Recognition of ribosomal protein uS7c by a helical minibinder

A surface that mixes lysine and arginine with exposed tyrosine rings, small aliphatic groups and loop backbone poses a double problem: a partner must cover the nonpolar patches while compensating the polar groups for the water they lose. Such a site, on small ribosomal subunit protein uS7c from Nephroselmis olivacea, was the target of a 67-residue minibinder. All structures described here were modeled, and the effects on binding were estimated from them without experimental testing.

Target sequence: MSRRNTAVKRSISSDPVYNSQLIHMMISHILKEGKKALAYRLMYDAMKRIEKTTQQDPILVVERAVRNATPTIEVKARRMGGSIYQVPLEVKPERGTALALRWILLAARNRTGRDMVAKLSNELMDASNRIGNAVRKRDEMHRMAEANKAFAHIRV

Starting binder sequence: SEERERKVKELRREFFKDFDKHMDKMEKLFEEAEKNNPSLEKKVWELFQEGYGKLVEKFQRKKAKVQ

This is the structural model for those sequences.
Amino acid sequence: MSRRNTAVKRSISSDPVYNSQLIHMMISHILKEGKKALAYRLMYDAMKRIEKTTQQDPILVVERAVRNATPTIEVKARRMGGSIYQVPLEVKPERGTALALRWILLAARNRTGRDMVAKLSNELMDASNRIGNAVRKRDEMHRMAEANKAFAHIRV
Amino acid sequence: SEERERKVKELRREFFKDFDKHMDKMEKLFEEAEKNNPSLEKKVWELFQEGYGKLVEKFQRKKAKVQ
């Protein structure tokens, strides 16, 4: 067990160019899906496009996008008495962020066009304004959780 | 401050200029390895990380001098 909290905090990586843990996490998610070196270029080019298009600090746009796409509750299928129920579960912040990043990347890939830089930056800008498929996925999850709130106390 | 933020943005632009040159070279090497010698892909990734790390170190060093 580490005796230094500073050492543990140092193992939590931040992107050195934008000094942002969130950008590091996005690059990491992109890295999982393919050509690793291109993930850095993709993310940095999307950041540059957001800044050029919005004239805002692109970190703030991305932070809003992720916040708007982050669920606080989700549903999981559980088998009970021969039936399957959608059970609401509270989402911890780290998992919520991971879900938002996954939904943003999926939504970006599903946009029309061949230019992934444009697709990712457009999805991020839309999510920052509370629109787009990533935000719709988050809203759908919340609606499902509300519709099944009677099952919130079911264990397993 | 506004002055510090402007200087950091300028340093970031210099970083991206060098980073784009590095990526242009690395993309050609990745394409060559994927086509002709997939066993070299790990080595090409290591070359990317080494070059990226040097650019980051240079950027961070200059950033630390900004008031």

The starting binder served as the first parent sequence. Its first helix laid Phe15, Phe16 and Phe19 across a target patch including Val17, Tyr40 and Tyr44, and gathered Asp20, Asp24 and Glu27 around target Arg41. Its second helix reached from target Lys36 to Pro16.

In the first round, predicted affinity following Asp24Glu + Tyr52Phe turned out much lower. Binder Asp24 had formed a salt bridge with target Arg41, while binder Tyr52 had rested on target Tyr40 and hydrogen-bonded to Tyr44. The variant could not be placed reliably on the target. Either the longer acid or the missing hydroxyl may have been responsible, conservative though both changes looked.

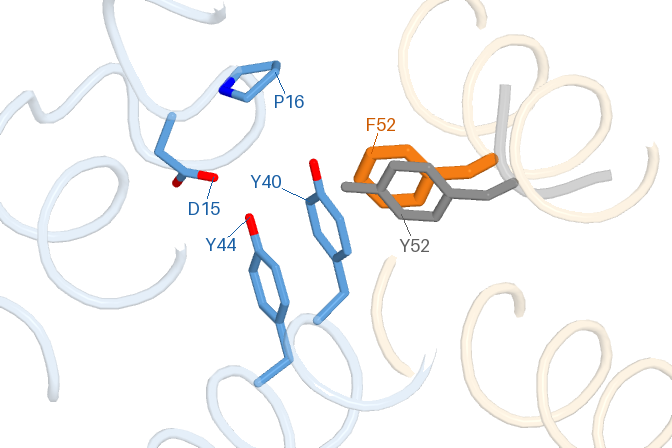
Tyr52Phe near target Tyr40 and Tyr44, with the old side chain gray, the new one orange and target residues blue. The close-ups each come from a single predicted structure, whose polar contacts are dashed; some don't hold up in repeat predictions, and the text doesn't count them.

The Phe16Ala + Phe19Val + Asp20Pro variant was severely impaired in modeled binding. The binder's rings had covered target Val17, Tyr18, Tyr40 and Tyr44, and its aspartate had paired with target Arg41 and Lys48. No dependable complex emerged. Smaller side chains probably left the patch uncovered, while proline removed a charge and may have distorted the helix.

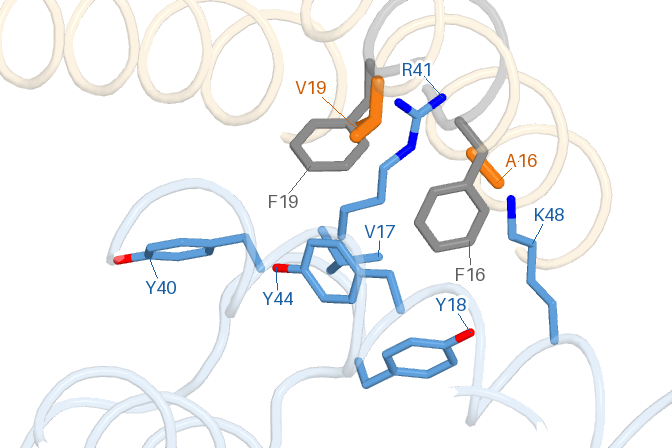
Phe16Ala + Phe19Val overlaid on the earlier pose, with target Val17, Tyr18, Tyr40 and Tyr44.

Computed affinity after Phe16Ser + Asp24Tyr + Phe59Val stood far below that of the parent sequence. Binder Phe16 and Phe59 had both touched target Val17, and binder Asp24 had paired with target Arg41. The variant's binding geometry was uncertain, plausibly because nonpolar coverage and charge pairing were reduced together.

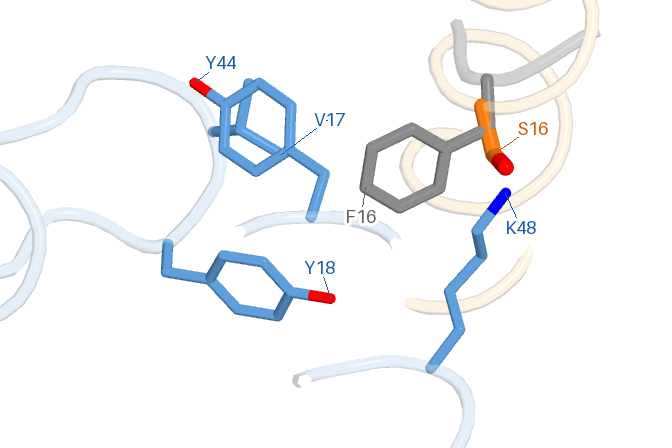
Phe16Ser overlaid on the earlier pose, with target Val17, Tyr18, Tyr44 and Lys48.

With Lys42Pro + Trp45Asn + Gln49Phe, binding was expected to increase relative to the parent sequence. Binder Trp45 had lain against target Lys36 and Ala37, whereas asparagine only grazed Lys36, and binder Met23 lost contact with target Leu38. However, the previously unengaged position 49 now set a ring against target Lys36 and Tyr40, which may have outweighed those losses. Position 42 made no lasting contact in either form. The variant became the parent sequence.

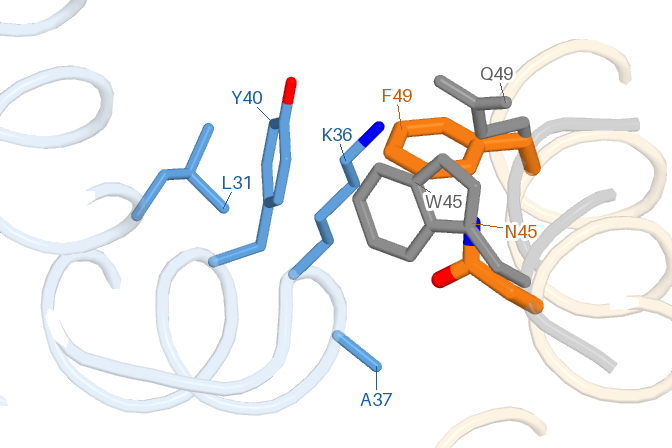
Trp45Asn + Gln49Phe beside target Lys36, Ala37 and Tyr40.

The predicted consequence of Phe16Met + Phe19Leu + Asp20Glu was greatly weakened binding. Hydrophobicity and charge were conserved, yet no convincing arrangement of the complex was found. This suggested that the target's tyrosine patch preferred flat aromatic partners, that its Arg41 and Lys48 preferred the shorter acid, or both.

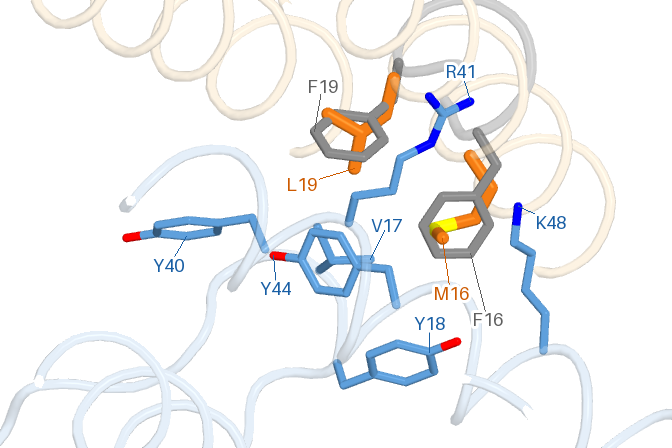
Phe16Met + Phe19Leu overlaid on the earlier pose, with target Tyr18, Tyr40 and Tyr44.

In the Phe30Tyr + Glu41Ile variant, modeled recognition of the target was greatly improved over the parent sequence. Binder Phe30 had touched only target Ala37; tyrosine also reached Lys35 and Leu38 and hydrogen-bonded to the backbone of Lys36 and Ala37. Binder Ile41 settled against target Gly34 and Lys35, where glutamate had made no stable contact, and binder Asn45 gained hydrogen bonds to the backbone of target Gly34 and Lys36. Together the mutations appeared to enclose this loop and helix end while satisfying its backbone polar groups. Both were carried into the new parent sequence.

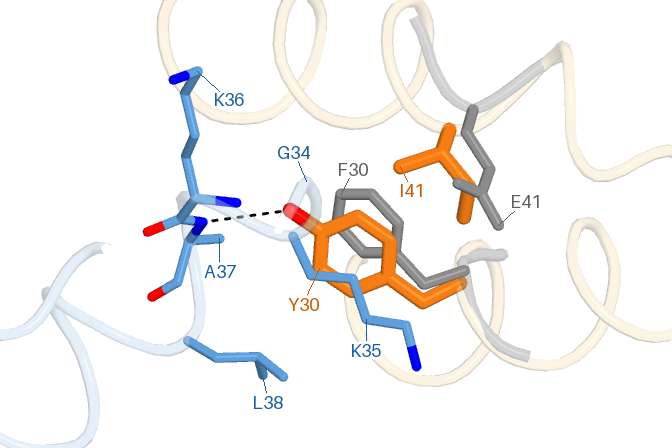
Phe30Tyr + Glu41Ile with the target segment from Gly34 to Leu38.

Predicted affinity following Arg4Tyr + Asp18Glu + Met26Ile turned out essentially unchanged. None of the original side chains had engaged the target steadily, and of the replacements only Ile26 brushed target Ala37. The parent sequence was retained.

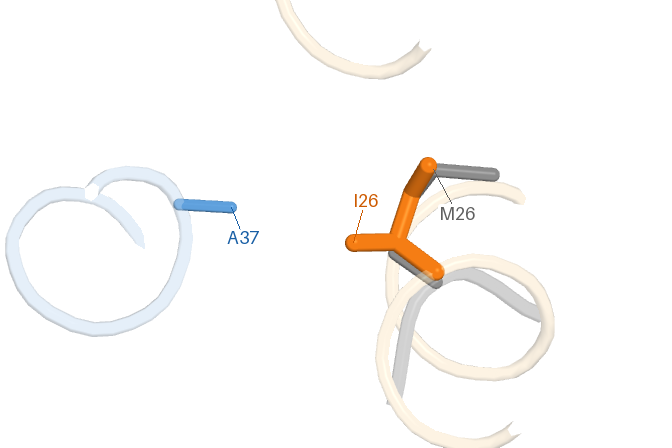
Met26Ile beside target Ala37.

The Ile41Glu + Asn45Trp + Phe49Gln variant, which restored three starting residues, was impaired in computed binding. Tryptophan regained its contact with target Lys36 and Ala37, but the asparagine's hydrogen bonds disappeared, as did most of the packing from binder positions 41 and 49. Binder Tyr30, though still present, lost its hydrogen bonds to the target backbone, so its fit seemed to depend on its neighbors.

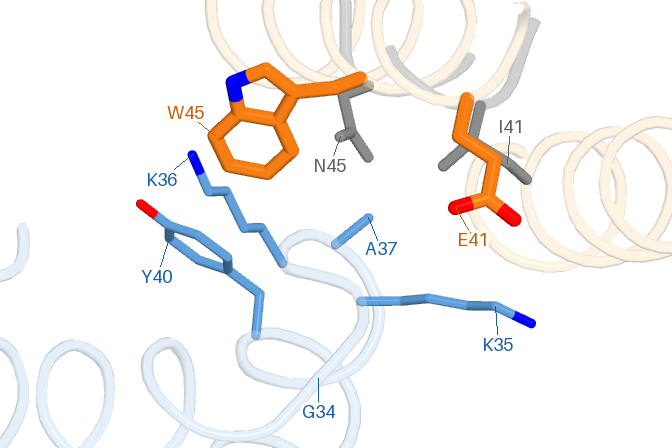
Asn45Trp + Ile41Glu near target Gly34, Lys35, Lys36 and Ala37.

Estimated affinity after Arg12Lys + Phe15Asn + Phe49Tyr stood far below that of the parent sequence. Binder Arg12 had lain along target Val17 and Tyr18 and hydrogen-bonded to the Val17 backbone; lysine kept the charge but made only glancing contact. Binder Asn15 scarcely reached target Val17, and the salt bridge from binder Lys9 to target Glu51 was lost. Because Tyr49 preserved the contacts of Phe49, the damage probably arose in the binder's first helix.

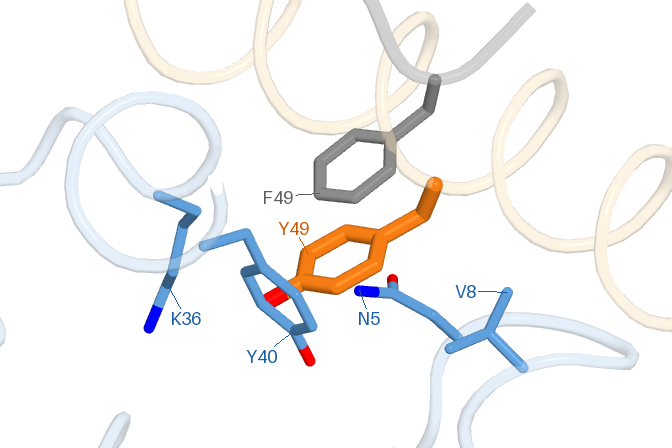
Phe49Tyr with target Asn5, Val8, Lys36 and Tyr40.

With Phe19Met + Asp24Trp + Lys63Asn, binding was expected to decrease sharply. Where binder Phe19 had spanned target Tyr40, Arg41 and Tyr44, methionine met only Tyr44. Tryptophan gave up the salt bridge to target Arg41 without finding another partner, and binder position 63 lost a faint contact with target Asn19. Binder Phe16 also left target Val17, suggesting that the disturbance spread beyond the mutated positions.

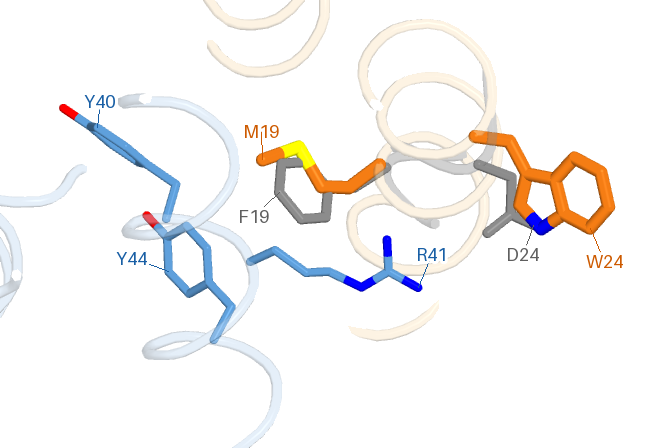
Phe19Met + Asp24Trp with target Tyr40, Arg41 and Tyr44.

The modeled consequence of Glu5Ala + Glu31Ala was roughly preserved binding. Neither binder position held a contact before or after mutation, so these acids appeared dispensable for recognition. The alanines were not carried forward.

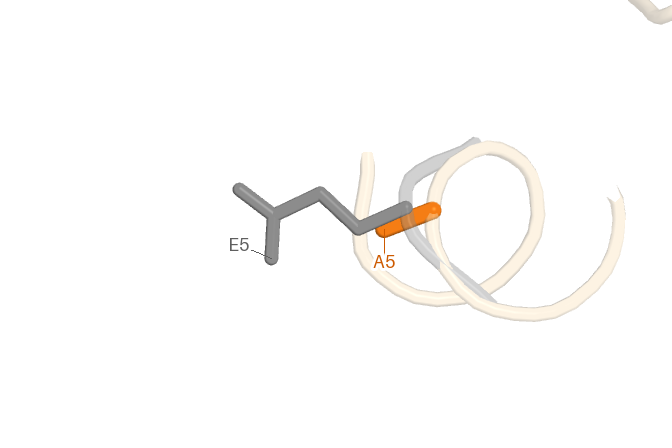
Glu5Ala, with no target residue near enough to be drawn.

In the Arg12Met + Val56Met + Lys63His variant, predicted recognition was poorer than in the parent sequence. Binder Met12 still covered target Val17 and Tyr18 but lacked arginine's hydrogen bond, and binder His63 made no persistent contact. Packing around target Pro16 and Val17 grew, partly through binder Met56, yet binder Gln60 lost its bond to the Pro16 backbone and binder Lys9 its pairing with target Glu51. Added nonpolar contact apparently did not repay the polar losses.

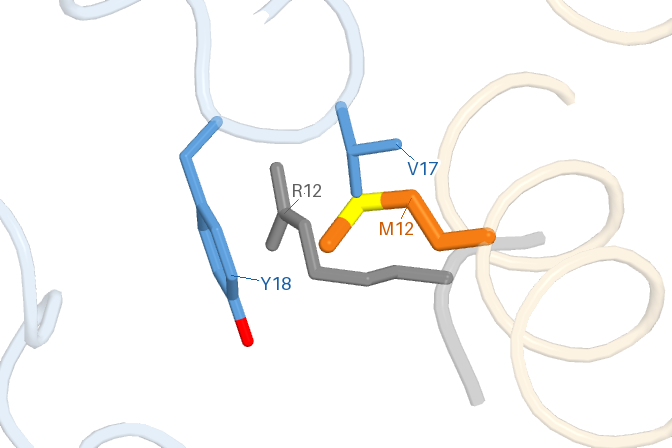
Arg12Met beside target Val17 and Tyr18.

Computed affinity following Glu5Ala + Asp18Glu + Glu31Ala turned out about the same. This round recombined mutations seen earlier, and again none of these positions engaged the target. The parent sequence stayed in place.

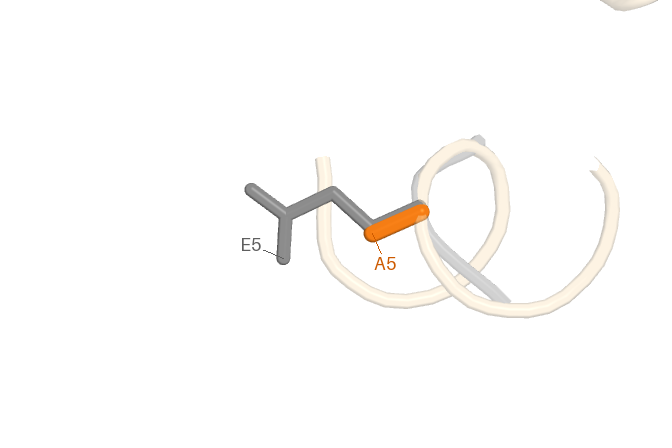
Glu5Ala, shown without target residues because none lay close enough.

The Phe15Tyr + Glu34Phe variant was strongly impaired in predicted binding. Binder Tyr15 kept its contact with target Val17 and reached Tyr44, and binder Arg12 gained a salt bridge to target Asp57. However, binder Glu34 had both lain against and paired with target Lys35, which phenylalanine hardly touched, and binder Lys9 again parted from target Glu51. The lost ion pairs offered one explanation, although a cost from the new hydroxyl could not be excluded.

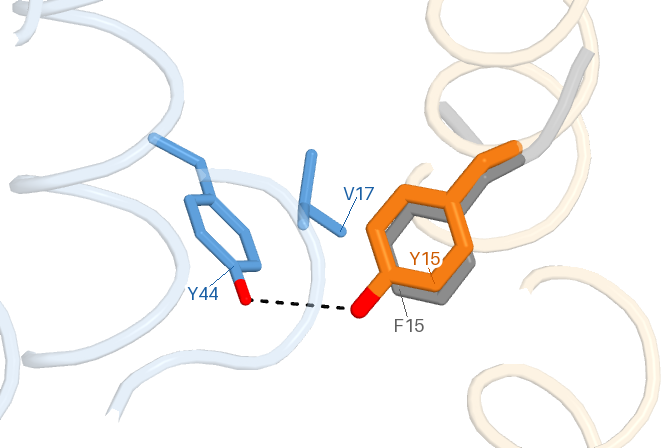
Phe15Tyr with target Val17 and Tyr44.

Modeled affinity after Arg12Val + Phe15Tyr + Ile41Asn stood far below that of the parent sequence. Binder Val12 retained only packing against target Val17, and binder Asn41 merely skimmed target Lys35. Binder Tyr15 formed a hydrogen bond to target Tyr44 while binder Tyr52 lost its own, so the new bond may have been an exchange rather than a gain. The polar links from binder Lys9 and Gln60 also disappeared.

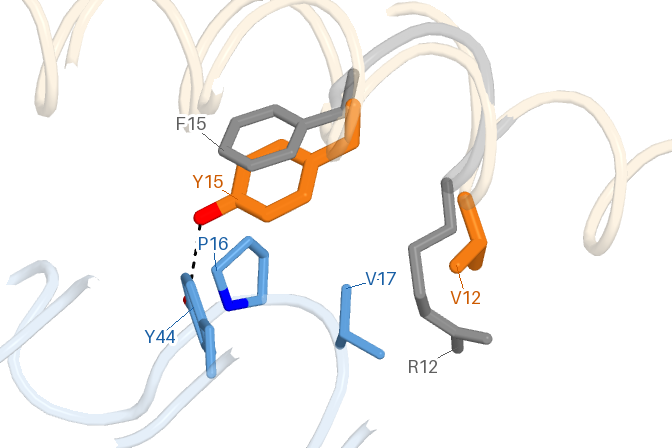
Phe15Tyr + Arg12Val near target Pro16, Val17 and Tyr44, with the old binder overlaid on the new pose.

With Tyr30Phe + Asn45Trp + Phe49Lys, binding was expected to fall steeply relative to the parent sequence. Binder positions 30 and 45 still touched the target but no longer hydrogen-bonded to its backbone. Lysine did not replace the ring against target Lys36 and Tyr40, and binder Ile41 slipped off target Lys35. Aromatic bulk at positions 30 and 45 thus seemed a poor substitute for well-placed polar groups, though the change at 49 may have shared the blame.

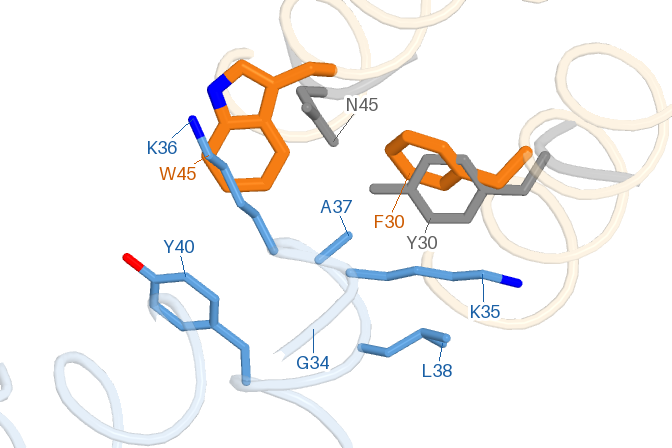
Asn45Trp + Tyr30Phe with target Gly34 through Leu38 and Tyr40.

The best design overall was the parent sequence established in the sixth round. It carried Phe30Tyr + Glu41Ile + Lys42Pro + Trp45Asn + Gln49Phe, had a confidently modeled interface, and was predicted to bind far better than the starting binder.

Final binder sequence: SEERERKVKELRREFFKDFDKHMDKMEKLYEEAEKNNPSLIPKVNELFFEGYGKLVEKFQRKKAKVQ

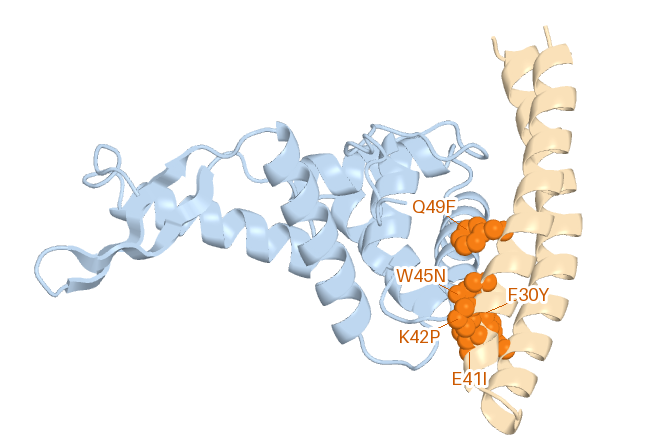
The whole final complex, with the target pale blue, the binder pale orange and side chains that differ from the start as orange spheres.

The predictions favored a binder that surrounded the target segment from Gly34 to Tyr40 with complementary groups: tyrosine at binder position 30 and asparagine at 45 to bond with the backbone, flanked by isoleucine at 41 and an aromatic ring at 49. They also favored keeping binder Phe15, Phe16, Phe19 and Tyr52 over the target's valine and tyrosine patch, and binder Asp20, Asp24 and Glu27 around target Arg41. At the edges, the preferred models paired binder Glu34 with target Lys35 and binder Lys9 with target Glu51, while binder Arg12 and Gln60 held the backbone of target Val17 and Pro16.

Because mutations always came in groups, these preferences applied to combinations more firmly than to single residues. The changes to avoid, by prediction, were those that replaced the central rings with nonaromatic side chains, exchanged paired acids for bulky residues, or traded hydrogen bonds to the target backbone for extra packing. Even conservative combinations fared poorly within the interface, whereas the mutations tried at binder positions 4, 5, 18, 26 and 31 made little computed difference.